# Antibody contacts on a cystatin-B-like protein

The target was a cystatin-B-like protein from Pelobates, possibly one domain of it. The binding site spanned a helix, nearby strands and adjoining loops.

Target sequence: MAHSRCNHGGLSCVQQADGIIQKLCYHVQSQVETQTGRQFELFCAVEYASQVVAGVNLFIKVYVGQEEFLHLRIYDRVTGPISLTSFQTGKVGTDPISYF

Starting antibody Fv: VH: EVQLVESGGDLVKPGGSLKLSCAASGFSFEYYAMSWVRQTPDKRLEWVATIEPVGDETYYPDTVKGRFTISRDNAKNTLYLQMSSLKSEDTAMYYCTRNLRSRGYGRGHASYWGQGTSVTVSS VL: NIMMTQSPSSLAVSAGEKVTMNCKSSQSLLDSDDGKNYLAWYQQKPGQSPKLLIYWASTRASGVPDRFTGSGSGTDFTLTISSVQTEDLAVYYCHQSYGESPPTFGGGTKLEIK

Here is the predicted structure of the unmutated complex.
């Protein structure tokens, strides 16, 4: 299986996360923790897809340990702060990234 | 069960080189930051290197920067430490560690430690 | 670098006694964004590797007995063993991994059982 998957739900191909994507996830980690009432020992970005708008919407699969994943939606303004748009809990590794 | 097994420690002369290995099992190795931590003969602990899960970012203290290289092979569940230009102060027990992912960094607290492999640098 | 100072360097107690040991950092380990103190405690029994006891200053790692309690915030941290058992003979190390600073360890506190 290749590192990316293409054209799912109007999104870019899925790509392997890197240090840049990981840092975006860390920026929003405390918001996710507050909204879920959890504290994550592990918050590892795995893969992502993007959608170009007036900036970039990023849909990121994040491993949080014990075979549990989250999917995050982050809006990255080219000029300005990133923001957490929404997220999904209770995901497994085989759940595909999709628009939400 | 999580297991980390180090190997490759040896007696070497100053200026020499050595490559340590750490075989990991019992967890999804590819999702964890990994580190090397050493314990000197006086029992002090010193962080040596950290590598991110994908292997795209590595971190070192000034004491070893430029002489040591941490790397990983996620297909083989193996962590490495290539050491060069070894000095007597590099003499220590070297531990492989699996790290809790500190917010913002791959250098977090060590949740699991291997048994260690002994490196002695002496003429 | 963030300096970590532990006290006392060693102590001896009888089984069943309460033990307190201290760790002080040269700067705050409290991350204002998430409210966590990036301070851990490790136990190293004779002839063994270190083992994680406490992280985030007060969270017990899995399988660690309730008699071990971590407390403190900012720069001053404490490990307490409420009723020492003979198997608690070890050196205890504190460790910081705050922000972008190189992680550093305290010099250790050696606990002996009389």
């Amino acid at each position: 299986m290749a590192h990316s998957r293409c054209n799912h739900g109007g999104l870019s191909c899925v790509q392997q996360a890197d240090g840049i994507i990981q840092k975006l996830c860390y920026h929003v980690q405390s918001q996710v923790e507050t909204q879920t009432g959890r504290q994550f020992e592990l918050f590892c970005a795995v893969e992502y897809a993007s959608q170009v708008v007036a900036g970039v919407n990023l849909f990121i699969k994040v491993y949080v340990g014990q075979e549990e994943f989250l999917h995050l939606r982050i809006y990255d303004r080219v000029t300005g702060p990133i923001s957490l748009t929404s997220f999904q809990t209770g995901k497994v590794g085989t759940d595909p990234i999709s628009y939400f | 069960e999580v297991q980390l097994v180090e190997s490759g420690g040896d007696l070497v002369k100053p200026g020499g080189s050595l490559k340590l290995s750490c075989a990991a099992s019992g967890f999804s190795f590819e999702y964890y930051a990994m580190s090397w931590v050493r314990q000197t003969p006086d029992k002090r602990l010193e962080w040596v290197a950290t590598i991110e899960p994908v292997g795209d970012e590595t971190y070192y203290p000034d004491t070893v920067k430029g002489r040591f290289t941490i790397s990983r092979d996620n297909a083989k569940n193996t962590l490495y430490l290539q050491m060069s230009s070894l000095k007597s102060e590099d003499t220590a027990m070297y531990y492989c560690t699996r790290n809790l992912r500190s917010r913002g960094y791959g250098r977090g607290h060590a949740s699991y430690w291997g048994q260690g492999t002994s490196v002695t640098v002496s003429s | 670098n963030i300096m970590m100072t532990q006290s006392p360097s060693s102590l001896a107690v009888s089984a069943g006694e309460k033990v307190t040991m201290n760790c002080k950092s040269s700067q705050s380990l409290l991350d204002s964004d998430d409210g966590k103190n990036y301070l851990a405690w490790y136990q190293q029994k004779p002839g063994q590797s270190p083992k994680l006891l406490i992280y985030w200053a007060s969270t017990r790692a899995s399988g660690v007995p309730d008699r071990f309690t971590g407390s403190g915030s900012g720069t001053d941290f404490t490990l307490t063993i409420s009723s020492v058992q003979t198997e608690d003979l070890a050196v205890y190390y504190c460790h910081q991994s705050y922000g972008e600073s190189p992680p550093t360890f305290g010099g250790g506190t050696k606990l002996e059982i009389k």

All structures were modelled, and every gain, loss or tie in binding was computed rather than measured. H: and L: mark the antibody's heavy and light chains, each numbered sequentially, and target residues have no prefix. Each variant was compared with the template, the best design up to that point.

## CDR-H3 and the light chain

The variant with H:R103L, L:D34S and L:K36T ranked far lower than the starting design. H:R103 and L:D34 had only grazed the target, but L:K36 had formed a salt bridge with E33 and rested against Q39. Threonine, short and uncharged, could not supply that bridge, although without a reliable pose no single swap could be blamed.

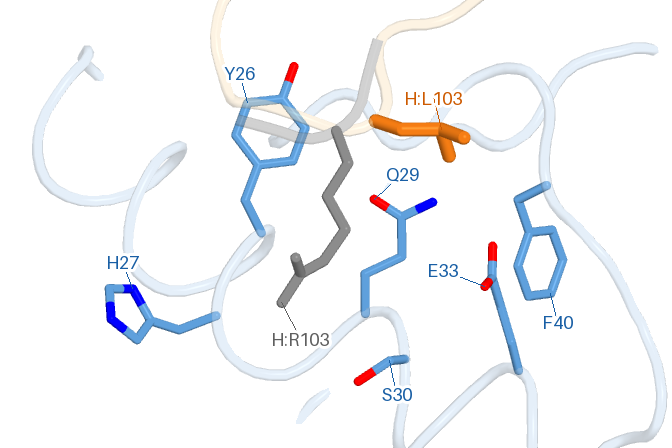
H:R103L near Y26, H27 and Q29, overlaid on the earlier pose, with the old side chain gray, the new one orange and target residues blue. Here and below, any dashes link polar atoms that lie close in one sampled model; some don't hold up in repeat predictions, and the text doesn't count them.

Combining H:G104N, L:D34I and L:Y55F also gave a lower rank. H:G104 had brushed Y26 and L:D34 had brushed S30, while L:Y55 hydrogen-bonded to E41. Phenylalanine lacks the hydroxyl for that bond, but this pose was also uncertain, leaving the cause open.

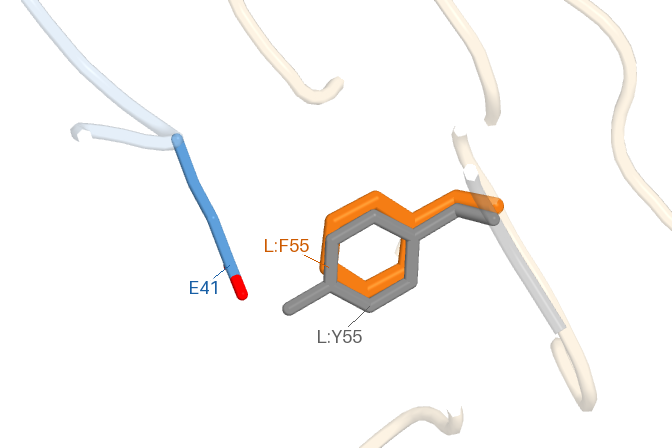
L:Y55F beside E41.

H:R103Y alone ranked higher and became the template. Arginine had skimmed Y26, H27 and Q29, whereas tyrosine settled against D18, G19 and Q22 in a shifted pose. Glycine leaves a helix surface exposed, which probably suited a flat ring. H:Y31 gained contact with C44, the H:S102 backbone bonded to Y26, and L:E100 formed a salt bridge with K23. The shift cost the packing of H:P53 on C44 and the hydrogen bonds from H:R101 and L:Y55 to E41.

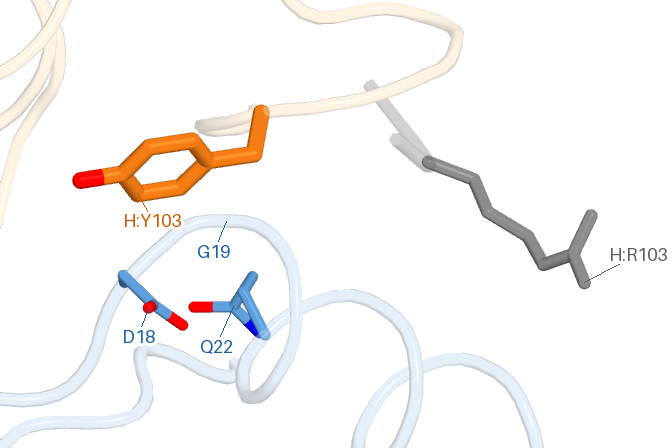
H:R103Y with D18, G19 and Q22, the old binder overlaid on the new pose.

## The heavy-chain loops across helix and strands

With H:D56G, the design ranked much lower. Neither residue held a steady target contact in this background, and L:Y55 even regained its bond to E41, so the contacts did not explain the drop. Glycine may have loosened CDR-H2.

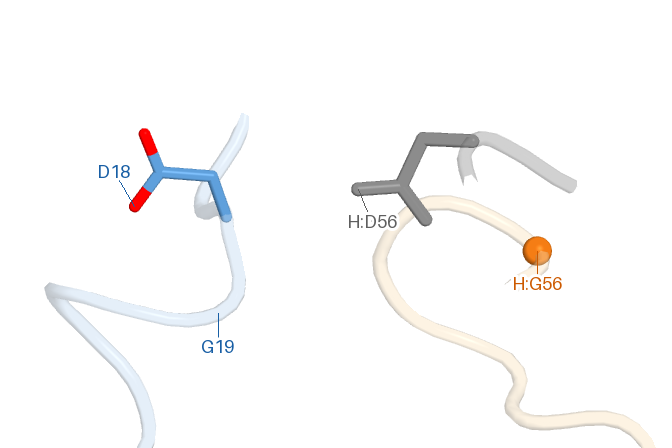
H:D56G near D18 and G19.

H:R101M likewise fell far below the template. Arginine had lain against Y26, and methionine yielded no dependable pose. It kept a long side chain but gave up the charged guanidinium group, which can interact favorably with aromatic rings and may have mattered here.

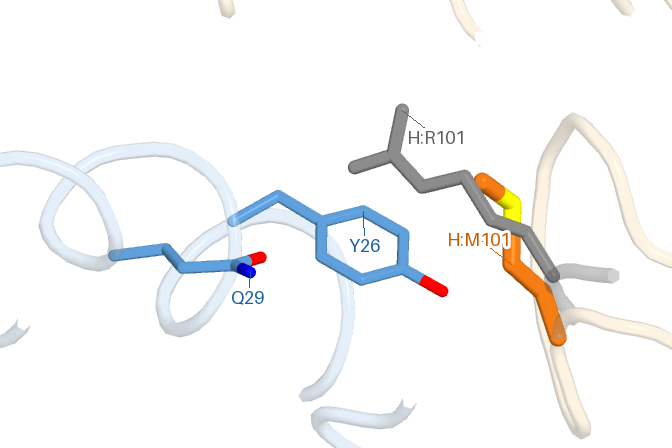
H:R101M near Y26 and Q29.

Next came H:Y31G, H:V54N and L:Y55K, which together ranked far lower. H:Y31 had covered C44, V46, Y63 and F69, H:V54 had leaned on Q16, and L:Y55 had scarcely reached E41. The new pose was unreliable. Stripping a ring from that hydrophobic strand patch was a plausible cause, though it was never tested alone.

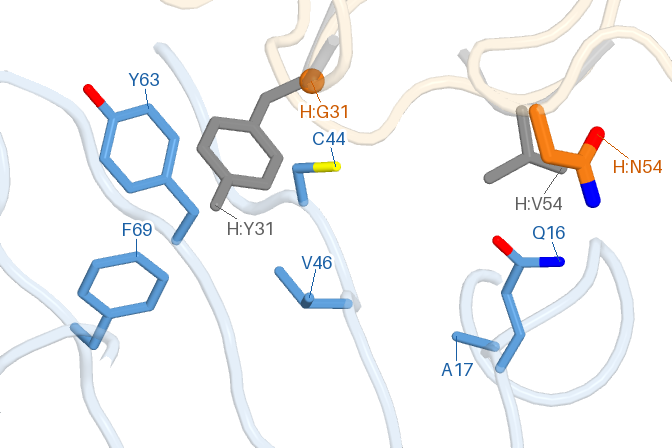
H:Y31G and H:V54N, overlaid on the earlier pose, near Q16, C44, V46, Y63 and F69.

The set H:E30R, H:G55L and H:N99S ranked higher, and all three swaps passed into the template. H:30 and H:99 made no steady target contact before or after. At H:55, where glycine had made none either, leucine packed against Q16 and D18 as the pose shifted. Nonpolar side chains can rest on the carbon stems of polar residues, but this variant alone could not assign the credit.

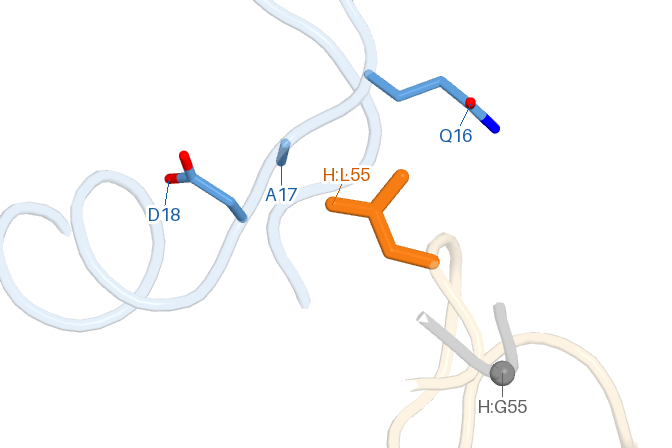
H:G55L with Q16, A17 and D18, the old binder overlaid on the new pose.

A much lower rank followed H:V54A, H:L100D and H:R101F, and no pose was trustworthy. Alanine shortened the side chain that had met Q16, aspartate put negative charge where leucine had grazed acidic E41, and phenylalanine replaced the arginine now lightly touching Y26. Any of these could have contributed.

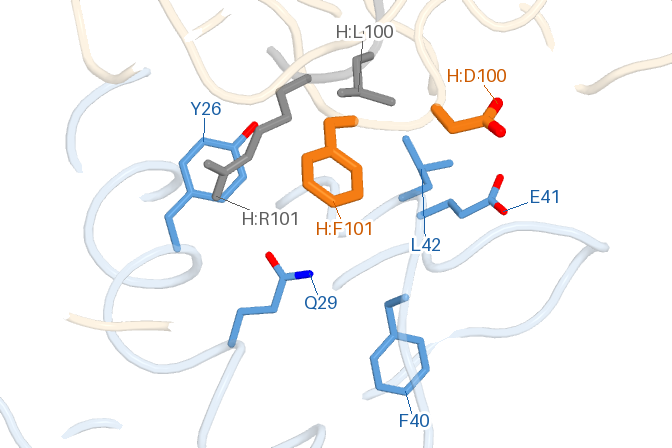
H:R101F and H:L100D near Y26, F40, E41 and L42.

## CDR-H3 along the helix

H:S102Q, H:Y103R and L:Y55F ranked lower as a group. H:S102 had skimmed Q22 and Y26, and glutamine made a backbone hydrogen bond to Y26. L:F55 packed more fully against E41, which also gained a bond from H:H109. However, H:R103 rested on Q22 in place of the tyrosine's contacts with G19 and K23. That exchange may have outweighed the additions, consistent with the earlier single swap.

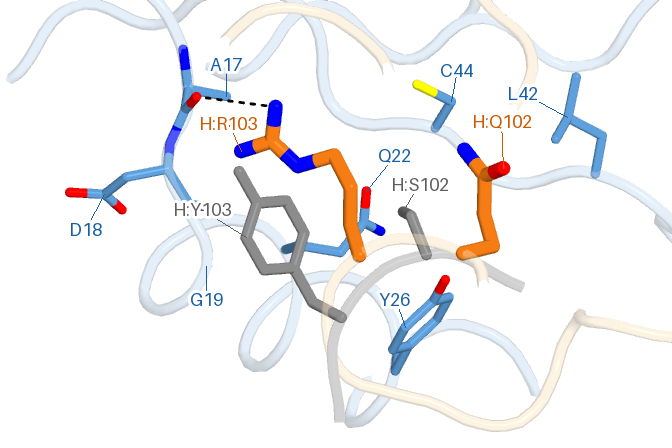
H:Y103R and H:S102Q near G19, Q22 and Y26.

On its own, H:S102L ranked below the template. Serine's faint contacts with Q22 and Y26 disappeared, and leucine found no steady partner. A small side chain may have fitted this part of the loop better.

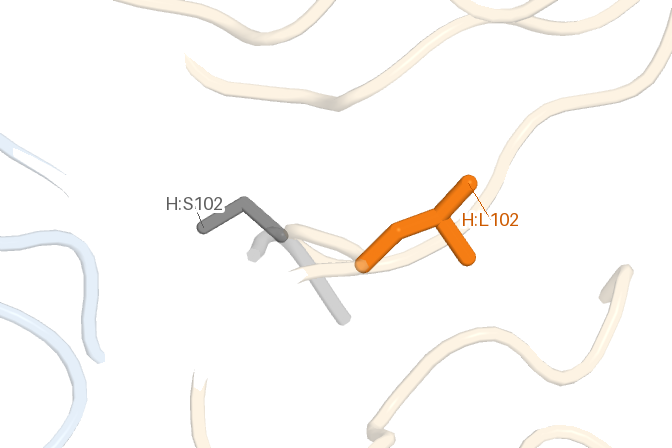
H:S102L, with the old binder overlaid on the new pose.

Together, H:R101N, H:Y103R and L:S101D ranked far lower. The pose moved, and H:R103 merely brushed Y26 where tyrosine had covered G19 and K23. H:N101 touched Y26 as lightly as arginine had, and L:101 had no steady contact either way. Losing the ring probably hurt, and every replacement of H:R101 had now appeared in a much lower-ranked variant.

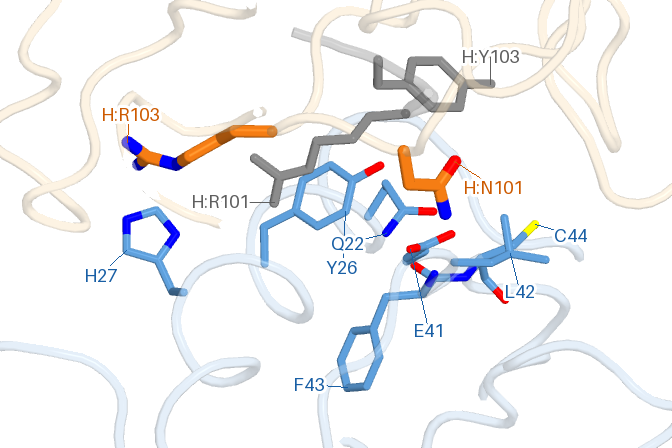
H:R101N and H:Y103R near Q22, Y26 and H27.

## CDR-H2 and its neighbors

The combination of H:S28V, H:P53R and H:L55D ranked much lower. Valine lost the hydrogen bonds that H:S28 had made to Y63 and E67. H:R53 packed on C44, which proline had only grazed, and bonded to Q22 and the A45 backbone. H:D55 bonded to the G19 backbone but sat against like-charged D18, and both it and H:V54 left Q16 as the pose shifted. The new bonds, including a restored salt bridge from L:K36 to E33, apparently did not compensate.

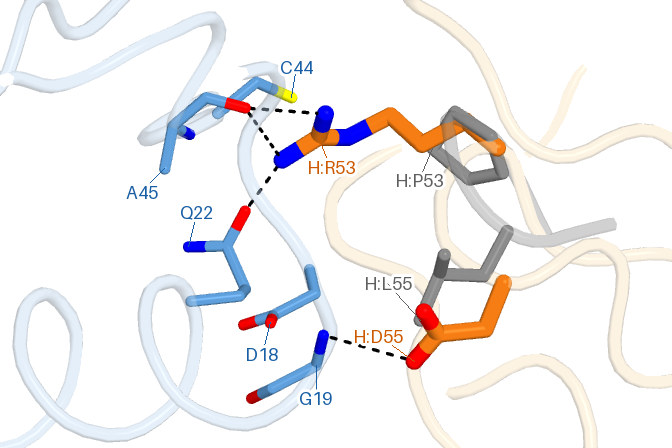
H:L55D and H:P53R near D18, G19, Q22, C44 and A45, the old binder overlaid on the new pose.

H:V54H lowered the rank. Histidine traded valine's contact with Q16 for packing on A17 and A45 and a bond to the A45 backbone, while H:S28 lost its bond to Y63. The larger ring may have nudged CDR-H1 out of place.

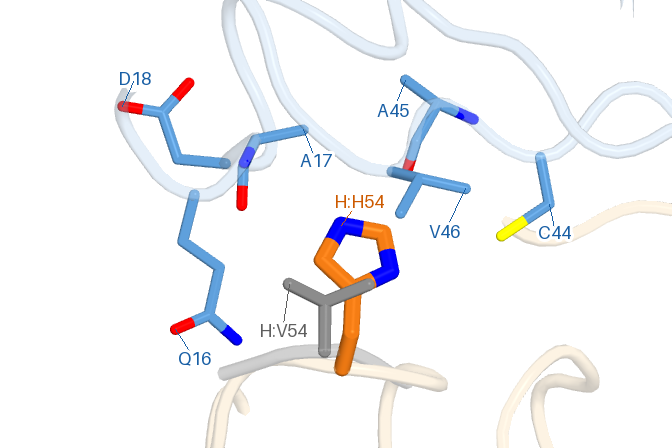
H:V54H near Q16, A17 and A45.

Reverting one position with H:L55G also ranked lower. The contacts with Q16 and D18 vanished and the pose shifted. This isolated the leucine's contribution and suggested that its packing accounted for at least part of the earlier three-swap gain.

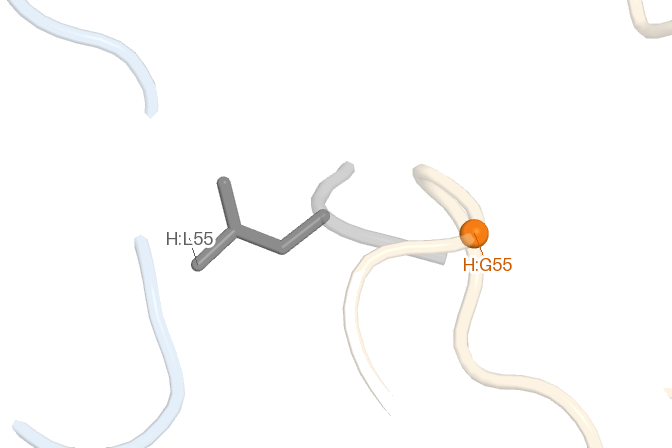
H:L55G, with the old binder overlaid on the new pose.

## The E41 and L42 loop

H:L100V ranked about level with the template and was not kept. Leucine had grazed E41, while valine packed against L42. H:H109 and L:Y55 engaged E41, but H:Y31 lost C44, so gains and losses may have cancelled.

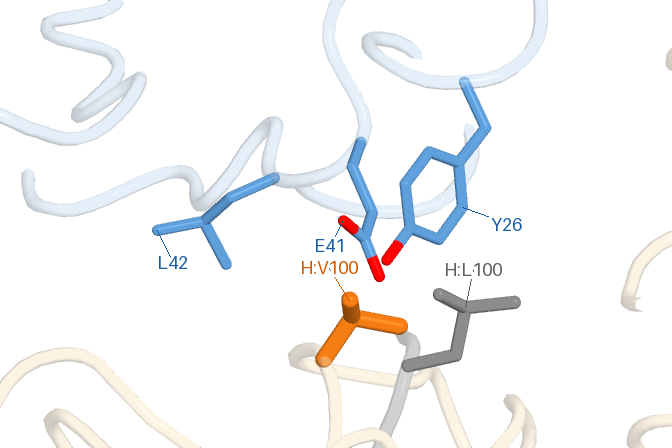
H:L100V near Y26, E41 and L42.

## What the target favored

The best design carried H:E30R, H:G55L, H:N99S and H:R103Y. It ranked far higher than the start, with a confidently predicted interface.

Final Fv: VH: EVQLVESGGDLVKPGGSLKLSCAASGFSFRYYAMSWVRQTPDKRLEWVATIEPVLDETYYPDTVKGRFTISRDNAKNTLYLQMSSLKSEDTAMYYCTRSLRSYGYGRGHASYWGQGTSVTVSS VL: NIMMTQSPSSLAVSAGEKVTMNCKSSQSLLDSDDGKNYLAWYQQKPGQSPKLLIYWASTRASGVPDRFTGSGSGTDFTLTISSVQTEDLAVYYCHQSYGESPPTFGGGTKLEIK

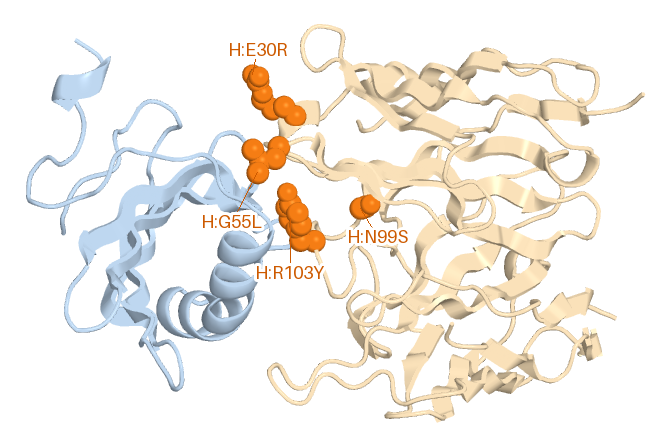
The final complex, with the target pale blue, the binder pale orange and the changed side chains as orange spheres.

The predictions favored a mainly heavy-chain interface. Single swaps supported an aromatic ring at H:103 over G19 and K23, leucine at H:55 against Q16 and D18, and compact valine at H:54 beside Q16. The modelled contacts also pointed to tyrosine at H:31 over C44, V46, Y63 and F69, and a small hydrogen-bonding side chain at H:28 for Y63 and E67. H:Y32 on L42 and L:D33 on H27 completed the interface.

H:R101, H:D56 and H:S102 were best left alone despite slight or absent contacts, while H:100 accepted leucine or valine. The predictions argued against glycine at H:55 or H:56, added bulk at H:54 or H:102, and trading established packing for new hydrogen bonds.